# Nanobody edits against a STAS domain-containing protein

Target, a STAS domain-containing protein: MTADAGLPILRLGDILISGLLSDLDDTTALRFTDELTTRISDESIRGVILDISRLEIIDSFVARVLMQLAATGRLLGARMIVAGMRPAVAITLSELGLRLTGVQTALNAEQAMELLGWRRPAEAAEEAPHAS

Starting nanobody: QVQLVESGGGSVQAGGSLRLSCAASGYIDRIHLYAWFRQAPGKGDERVAVIFTAHGRTNYADSVKGRFTISQDNAKNTVYLQMNSLKPEDTALYYCASLYFYSSSDDPINWGQGTQVTVSS

Modelled complex:
């Protein structure tokens, strides 16, 4: 495994979308957290979707990274939604007694976008009903 | 466990300047960023400025950009907010916060108690 183990941070309107992979170490977590926090602050982001569908297992370290990201959202005024949490990951979080305070969950990134009230281009286009 | 203590608040006439300080003490080696917030009477909290400790990057609310400068002195574990060209609408309780990586508690955010800034016409 080389550099850039995580997903890129994508922007759709005032929402950021990113994710985590199982191969997360301290250096990568710090870099990702710093980058995500910077983007939230610089771009006036109101919501962040963390797609963790690629996390097959989770330990206490990765769980605390998620808690860190949730706190970042609270501090900077962005809603955090975790999408695609696998059942095994949810069970492990419960067994560790760890809670993602202030974080909603969603089945996938699309449902997370709907929870944030993001309007799709088709919905925005209805404001121009005229056919040419 | 980090404690944040703000100082430097006070009363000043419009157009004046103040420098706020936020002194951090305790186990400060894991702080990722500091932020200054303000709460004006009858309004919610506004994030005023952010500084990232490792790289020194900063960000400002539009309402203060060009007038306020956040900075840090790592030797003194202190963060500053230089406020220039103050306006009556800058009147607020100003407080700092820190964000940790790997907090020992469930909440990696530490809050200061704040220092009052009053700007009169």
């Amino acid at each position: 495994m080389t550099a850039d183990a995580g997903l890129p941070i994508l922007r759709l309107g005032d929402i950021l979308i990113s994710g985590l992979l199982s191969d997360l170490d301290d250096t990568t977590a710090l870099r990702f957290t710093d980058e995500l926090t910077t983007r939230i602050s610089d771009e006036s982001i109101r919501g962040v979707i963390l797609d963790i569908s690629r996390l097959e297992i989770i330990d206490s370290f990765v769980a605390r990274v998620l808690m860190q990201l949730a706190a970042t959202g609270r501090l900077l005024g962005a809603r955090m939604i975790v999408a695609g949490m696998r059942p095994a990951v949810a069970i492990t979080l419960s067994e560790l007694g760890l809670r993602l305070t202030g974080v909603q969950t969603a089945l996938n990134a699309e449902q997370a976008m709907e929870l944030l009230g993001w309007r799709r281009p088709a919905e925005a286009a209805e404001e121009a009903p005229h056919a040419s | 466990q980090v404690q944040l203590v703000e100082s430097g608040g006070g009363s000043v006439q419009a157009g004046g300047s103040l420098r706020l300080s936020c002194a951090a003490s305790g186990y400060i080696d894991r702080i990722h960023l500091y932020a200054w917030f303000r709460q004006a009477p009858g309004k919610g909290d506004e994030r005023v400025a952010v500084i990232f400790t490792a790289h020194g990057r900063t960000n400002y609310a539009d309402s203060v950009k060009g007038r306020f400068t956040i900075s840090q002195d790592n030797a003194k574990n202190t963060v500053y907010l230089q406020m220039n060209s103050l306006k009556p609408e800058d009147t607020a309780l100003y407080y700092c916060a820190s964000l940790y990586f790997y907090s020992s508690s469930d909440d990696p955010i530490n809050w200061g108690q704040g220092t009052q800034v009053t700007v009169s016409s």

The site is a largely helical face of the target, with acidic D34 and D42 along one stretch and hydrophobic F61, A71, L75 and L76 along another. The binder meets it through CDR2, CDR3 and framework residues, numbered sequentially rather than by an antibody scheme.

All structures and changes in binding here are predictions, not measurements. Each round edits the baseline, meaning the best design so far.

## Round 1: L33R, R57P, P108A

The binder's L33 (CDR1) grazes target T37 and L75, its R57 (CDR2) forms a salt bridge with target D42, and its P108 (CDR3) rests on target A71. Relative to the baseline, the edits greatly weaken the predicted association and are dropped.

The variant cannot be placed reliably. A lost salt bridge or a new charge near target L75 could be responsible.

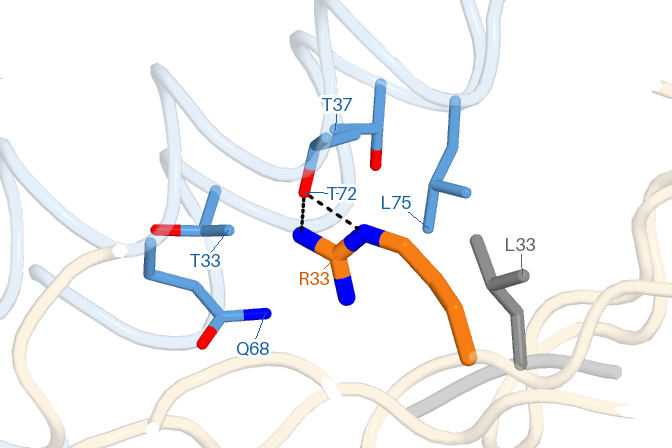
L33R near target T37 and L75, with the old side chain gray, the new one orange and target residues blue. Throughout, dashed lines are the polar contacts of just the one model drawn; the text follows the consensus of the predictions, so the two can differ.

## Round 2: F101R, S103F

In CDR3, the binder's F101 brushes target L30, T33 and Q68, and its S103 just reaches target R64. The predicted binding outlook is positive, and both edits enter the baseline.

Binder R101 lies against target L30 and forms a salt bridge with target D34. Binder F103 settles among target A29, L30, T33, F61, R64, V65 and Q68. Charge pairing and a ring filling space between helices both plausibly help, though their contributions cannot be separated.

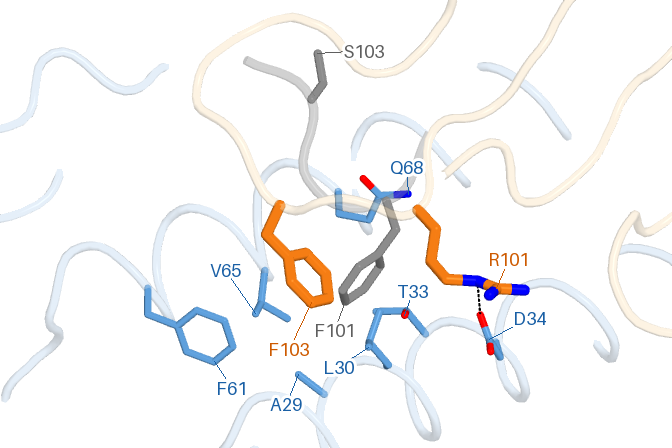
S103F and F101R among target L30, D34, F61 and V65, with the old binder laid onto the new pose.

## Round 3: R30K, I109F

The binder's R30 (CDR1) has no lasting contact, while its I109 (CDR3) sits against target A71, R74 and L75. For this pair, predicted binding is much lower, so the baseline stays.

No dependable arrangement emerges. R30K is conservative, making the larger ring at 109 the likelier cause.

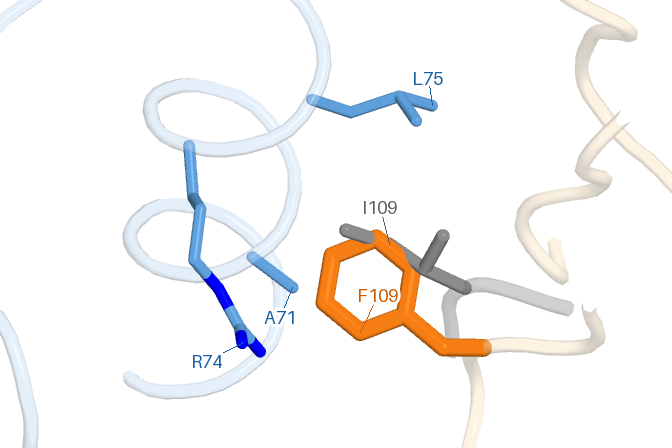
I109F beside target A71, R74 and L75.

## Round 4: S105E, I109W

The binder's S105 (CDR3) skims target R64, M67 and L98, and its I109 contacts target A71, R74 and L75. Against the baseline, these edits sharply weaken the modelled association, and neither is kept.

Where the variant sits is uncertain. Tryptophan may be too bulky here, although the added negative charge could also matter.

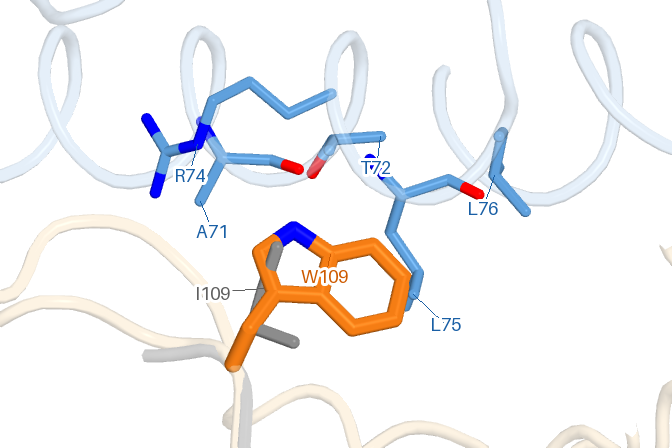
I109W near target A71, R74 and L75, with the variant laid onto the earlier design's pose.

## Round 5: F52Y, Y100Q, I109Q

The binder's F52 (CDR2) rests on target T37 and T38, its Y100 (CDR3) makes a backbone hydrogen bond to target Q68, and its I109 meets target A71, R74 and L75. The computed binding outlook is negative, and the baseline holds.

Binder Y52 hydrogen-bonds to the backbone of target T37 and touches target S41, while binder Q100 keeps its backbone bond. Binder Q109 retains only target A71, and the salt bridge from binder D107 to target R74 disappears. Reduced hydrophobic packing may outweigh the new hydrogen bond.

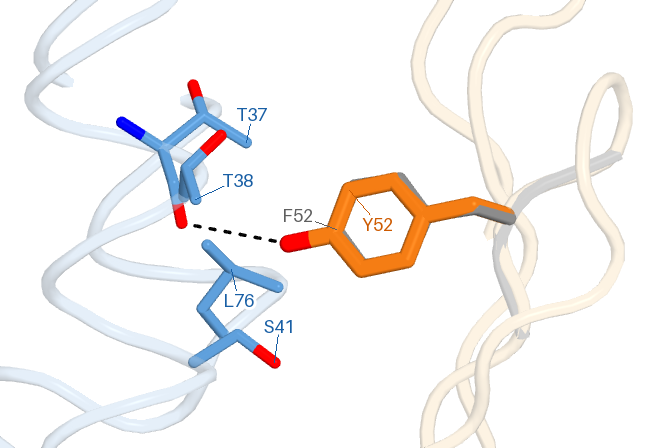
F52Y near target T37, T38 and S41, with the old binder laid onto the new pose.

## Round 6: R57Y, F103L

Binder R57 pairs with target D42, and binder F103 spans the helices carrying target L30 and V65. For these edits, expected binding is far lower, and both are discarded.

Binder Y57 touches target T38 but cannot form a salt bridge. Binder L103 keeps target F61, R64, V65 and Q68 but misses A29, L30 and T33. Both the lost charge and the shorter reach probably contribute.

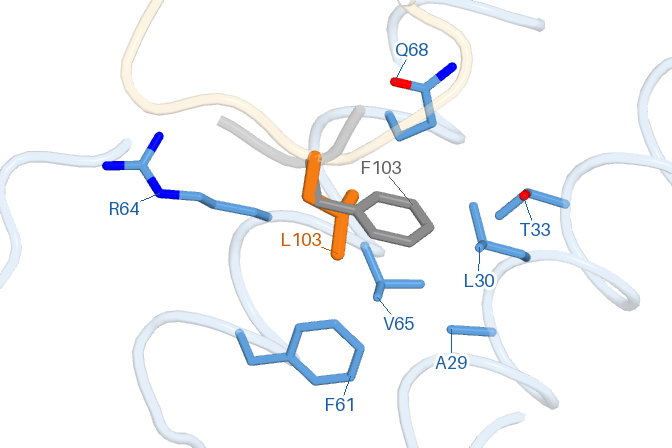
F103L among target A29, L30, T33, F61 and V65.

## Round 7: R57N, R101F

The binder's R57 and R101 form salt bridges with target D42 and D34, respectively. Compared with the baseline, the edits weaken the predicted association and are not retained.

Binder N57 makes no persistent contact, while binder F101 lies against target L30 and Q68. Binder F103 also loses target T33. Hydrophobic contact apparently does not make up for the missing charge pairs.

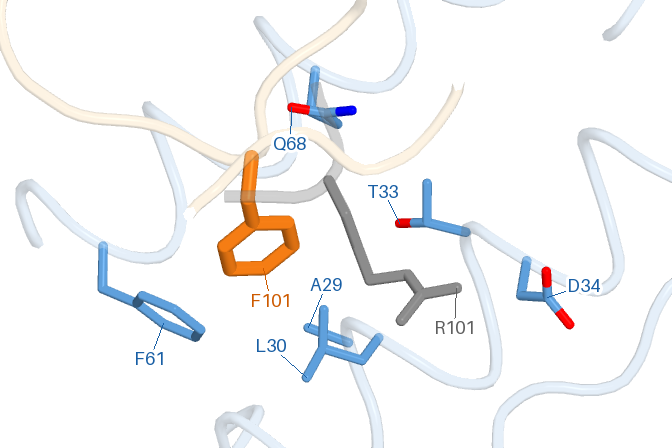
R101F near target L30, D34 and Q68.

## Round 8: F52A, I109Y

Binder F52 covers target T37 and T38, and binder I109 lies against target A71, R74 and L75. The predicted binding outlook is strongly negative, leaving the baseline unchanged.

Binder A52 falls out of contact. Binder Y109 keeps isoleucine's partners and hydrogen-bonds to the backbone of target A71. However, the nanobody shifts: its F103 loses target L30 and T33, and its D107 loses target R74. Removing bulk in one place while adding it elsewhere may unseat it.

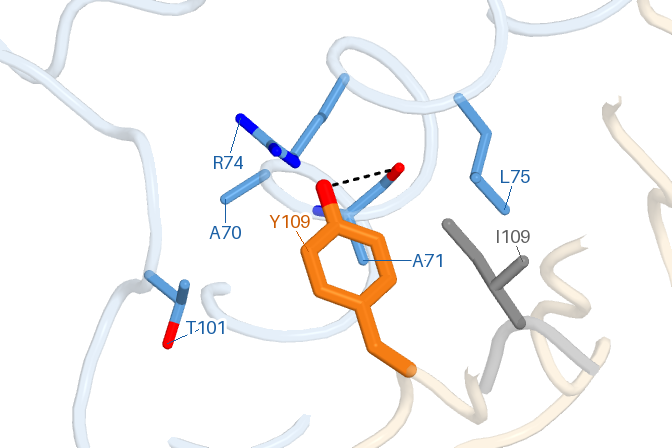
I109Y beside target A71, R74 and L75.

## Round 9: L33Q, Y102F, S105N

The old contacts are all faint: binder L33 with target T37 and L75, binder Y102 (CDR3) with target Q68, and binder S105 with target R64, M67 and L98. For this set, computed binding is much lower, and the edits are dropped.

The complex is too uncertain to supply contacts. As in round 1, a polar residue replaces binder L33, hinting that this position needs hydrophobic character.

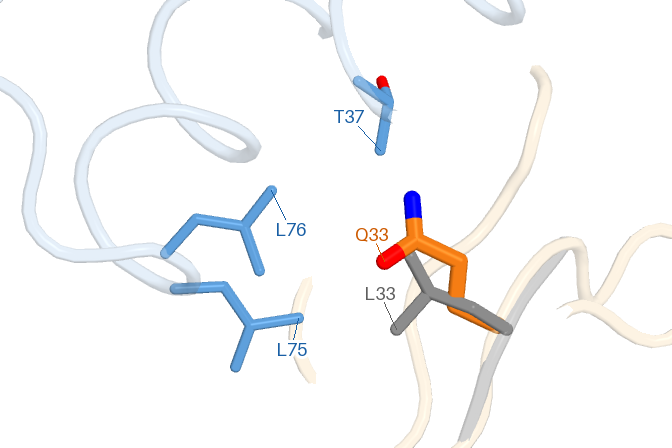
L33Q near target T37, L75 and L76, with the variant laid onto the earlier design's pose.

## Round 10: F52R, S104T, D106P

Binder F52 rests on target T37 and T38. In CDR3, S104 grazes target R64 and M67, while binder D106 has no regular partner. Relative to the baseline, the edits strengthen the predicted association, and all carry forward.

Binder R52 keeps phenylalanine's contacts, adding a hydrogen bond to target T38 and a salt bridge to target D42. Binder P106 meets target L98, and binder T104 stays peripheral. Target R74 switches its salt bridge from binder D107 to framework D45 and gains framework F37, while target L75 trades binder L99 for A35. Better charge matching and a stiffer loop may both contribute.

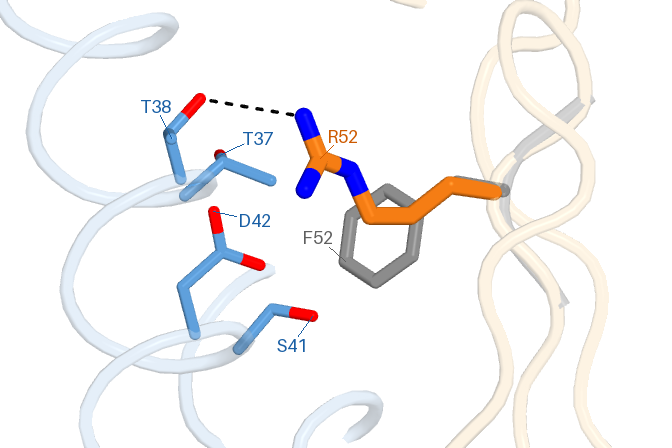
F52R near target T37, T38, S41 and D42, with the old binder laid onto the new pose.

## Round 11: R101Y, Y102L, S105T

The binder's R101 pairs with target D34, its R101 and Y102 both contact target L30, and its S105 brushes target R64. The modelled binding outlook is strongly negative, so the baseline stands.

Binder Y101 only grazes target Q68, binder L102 rests against that same residue, and binder T105 remains marginal. Losing the hold on target D34 and L30 is a likely cause.

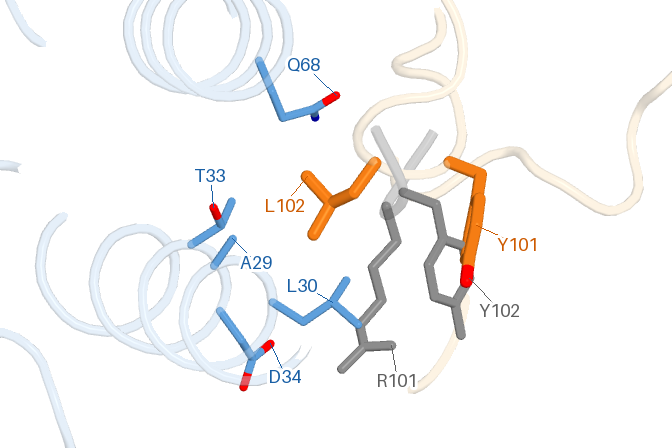
Y102L and R101Y near target L30, D34 and Q68.

## Round 12: R101K, Y102R

Binder R101 and Y102 again start against target L30, with the arginine bridging to target D34. For this pair, predicted binding is about steady, and the baseline is retained.

Binder K101 preserves the salt bridge, while binder R102 just reaches target Q68. Neither lies against target L30, suggesting that the charge pair matters more than that packing.

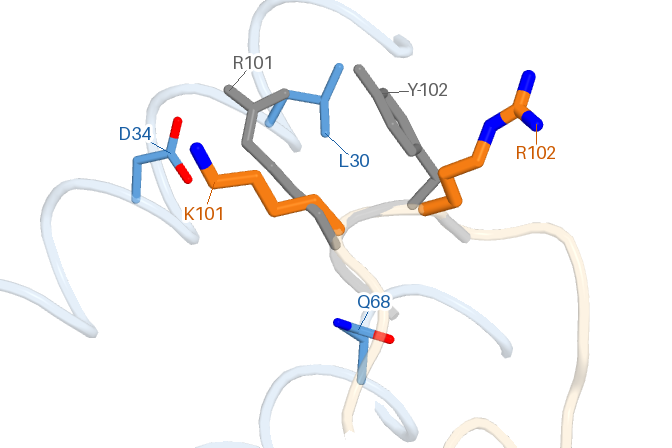
R101K and Y102R near target L30, D34 and Q68.

## Round 13: R57K, Y100S, T104S

The binder's R57 pairs with target D42, its Y100 backbone bonds to target Q68, and its T104 skims target R64. Against the baseline, the edits strengthen the computed association, and all are adopted.

Binder K57, S100 and S104 preserve those interactions. Elsewhere, binder R52 loses its packing against target T38, and binder Y102 its packing against target L30. The contacts do not explain the gain.

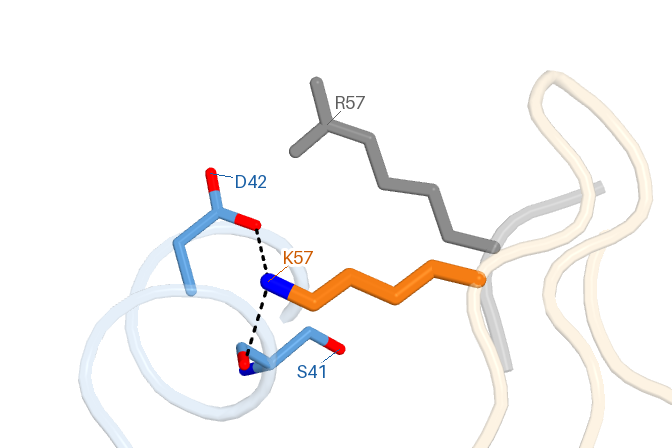
R57K beside target S41 and D42.

## Round 14: R52H, L99N, R101Q

The binder's R52 engages target T38, S41 and D42, its L99 (CDR3) lies on target Q68, A71 and T72, and its R101 contacts target L30 and D34. The predicted binding outlook is negative, and the baseline stays.

Binder N99 hydrogen-bonds to target T72 and contacts target L75, but binder H52 and Q101 make only glancing contacts. The lost salt bridges probably cost more than new hydrogen bonds return.

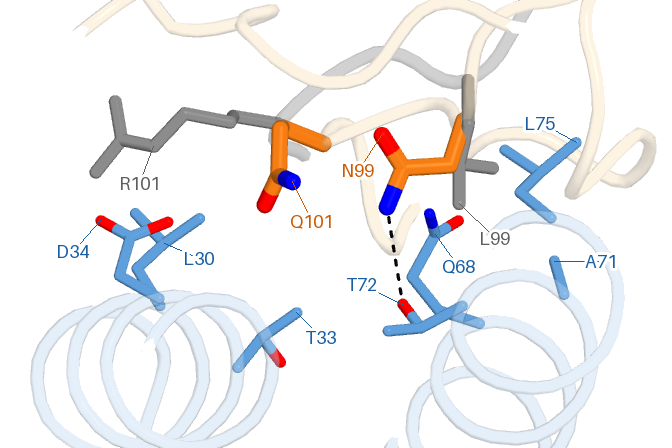
L99N and R101Q near target D34, Q68, T72 and L75.

## Round 15: R52I, R101Y, F103S

Binder R52 and R101 pair with target D42 and D34, while binder F103 nestles among target A29, L30, F61, V65 and Q68. For these edits, expected binding is lower, and none is kept.

Binder I52 rests on target T37, binder Y101 touches target L30 and hydrogen-bonds to target D34, and binder S103 merely brushes target R64. Losing charge pairs and ring packing plausibly explains the decline.

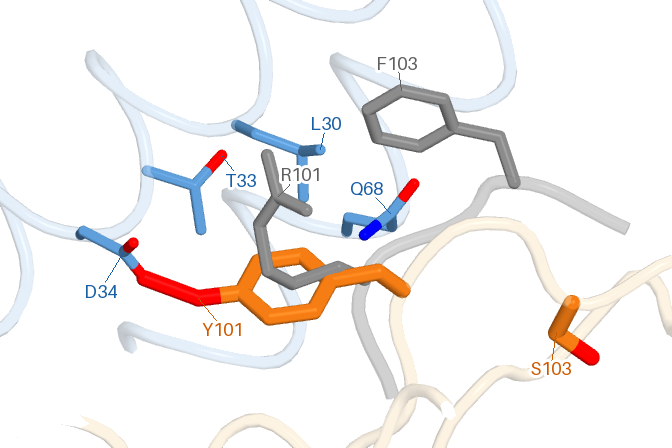
F103S and R101Y near target L30, T33 and D34, with the old binder laid onto the new pose.

## Round 16: L33N, Y102H, P106V

The binder's L33 now lies against target L75 and L76, its Y102 grazes target L30 and Q68, and its P106 contacts target R64 and L98. Relative to the baseline, the edits greatly weaken the predicted association and are discarded.

No trustworthy placement results. A polar residue at 33 is again a suspect, although removing proline could also loosen CDR3.

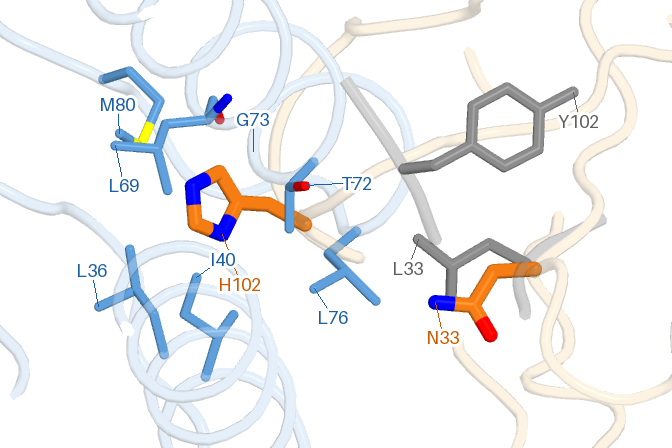
L33N and Y102H with target L69, T72 and L76, the variant laid onto the earlier design's pose.

## The final design

The best design is the round 13 baseline, predicted to bind far better than the start, with a confidently modelled interface. It carries F52R, R57K, Y100S, F101R, S103F and D106P, with position 104 back to serine.

Final sequence: QVQLVESGGGSVQAGGSLRLSCAASGYIDRIHLYAWFRQAPGKGDERVAVIRTAHGKTNYADSVKGRFTISQDNAKNTVYLQMNSLKPEDTALYYCASLSRYFSSPDPINWGQGTQVTVSS

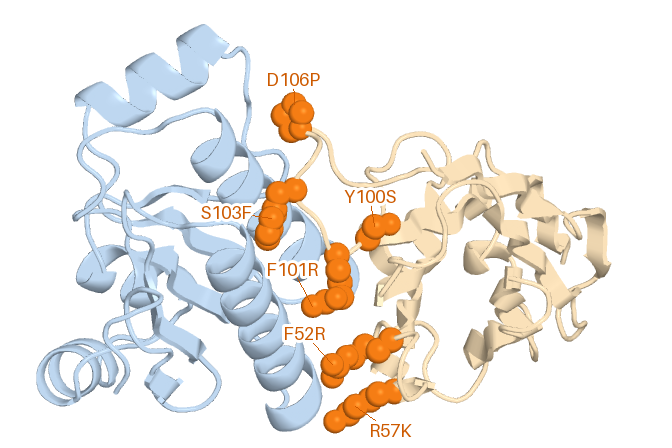
The final complex, with the target pale blue, the binder pale orange and side chains that differ from the start as orange spheres.

## What this target wants

Because edits come in groups, preferences at single positions are inferences. The predictions favor positive charges facing the target's acidic residues: arginine at binder 52 and lysine or arginine at 57 for target D42, and either at binder 101 for target D34. They also favor phenylalanine at binder 103, reaching between the helices.

Around target A71, L75 and L76, they favor hydrophobic cover from binder L33, L99 and I109, supported by A35, F37 and V50. Framework D45 pairs with target R74, and binder P106 meets target L98. Binder position 100 bonds through its backbone, so serine appears sufficient.

The predictions disfavor uncharged replacements for the salt-bridging residues, polar residues at binder 33, smaller side chains at 103, and aromatics or glutamine at 109. An extra hydrogen bond does not appear to repay lost charge pairing or hydrophobic fit.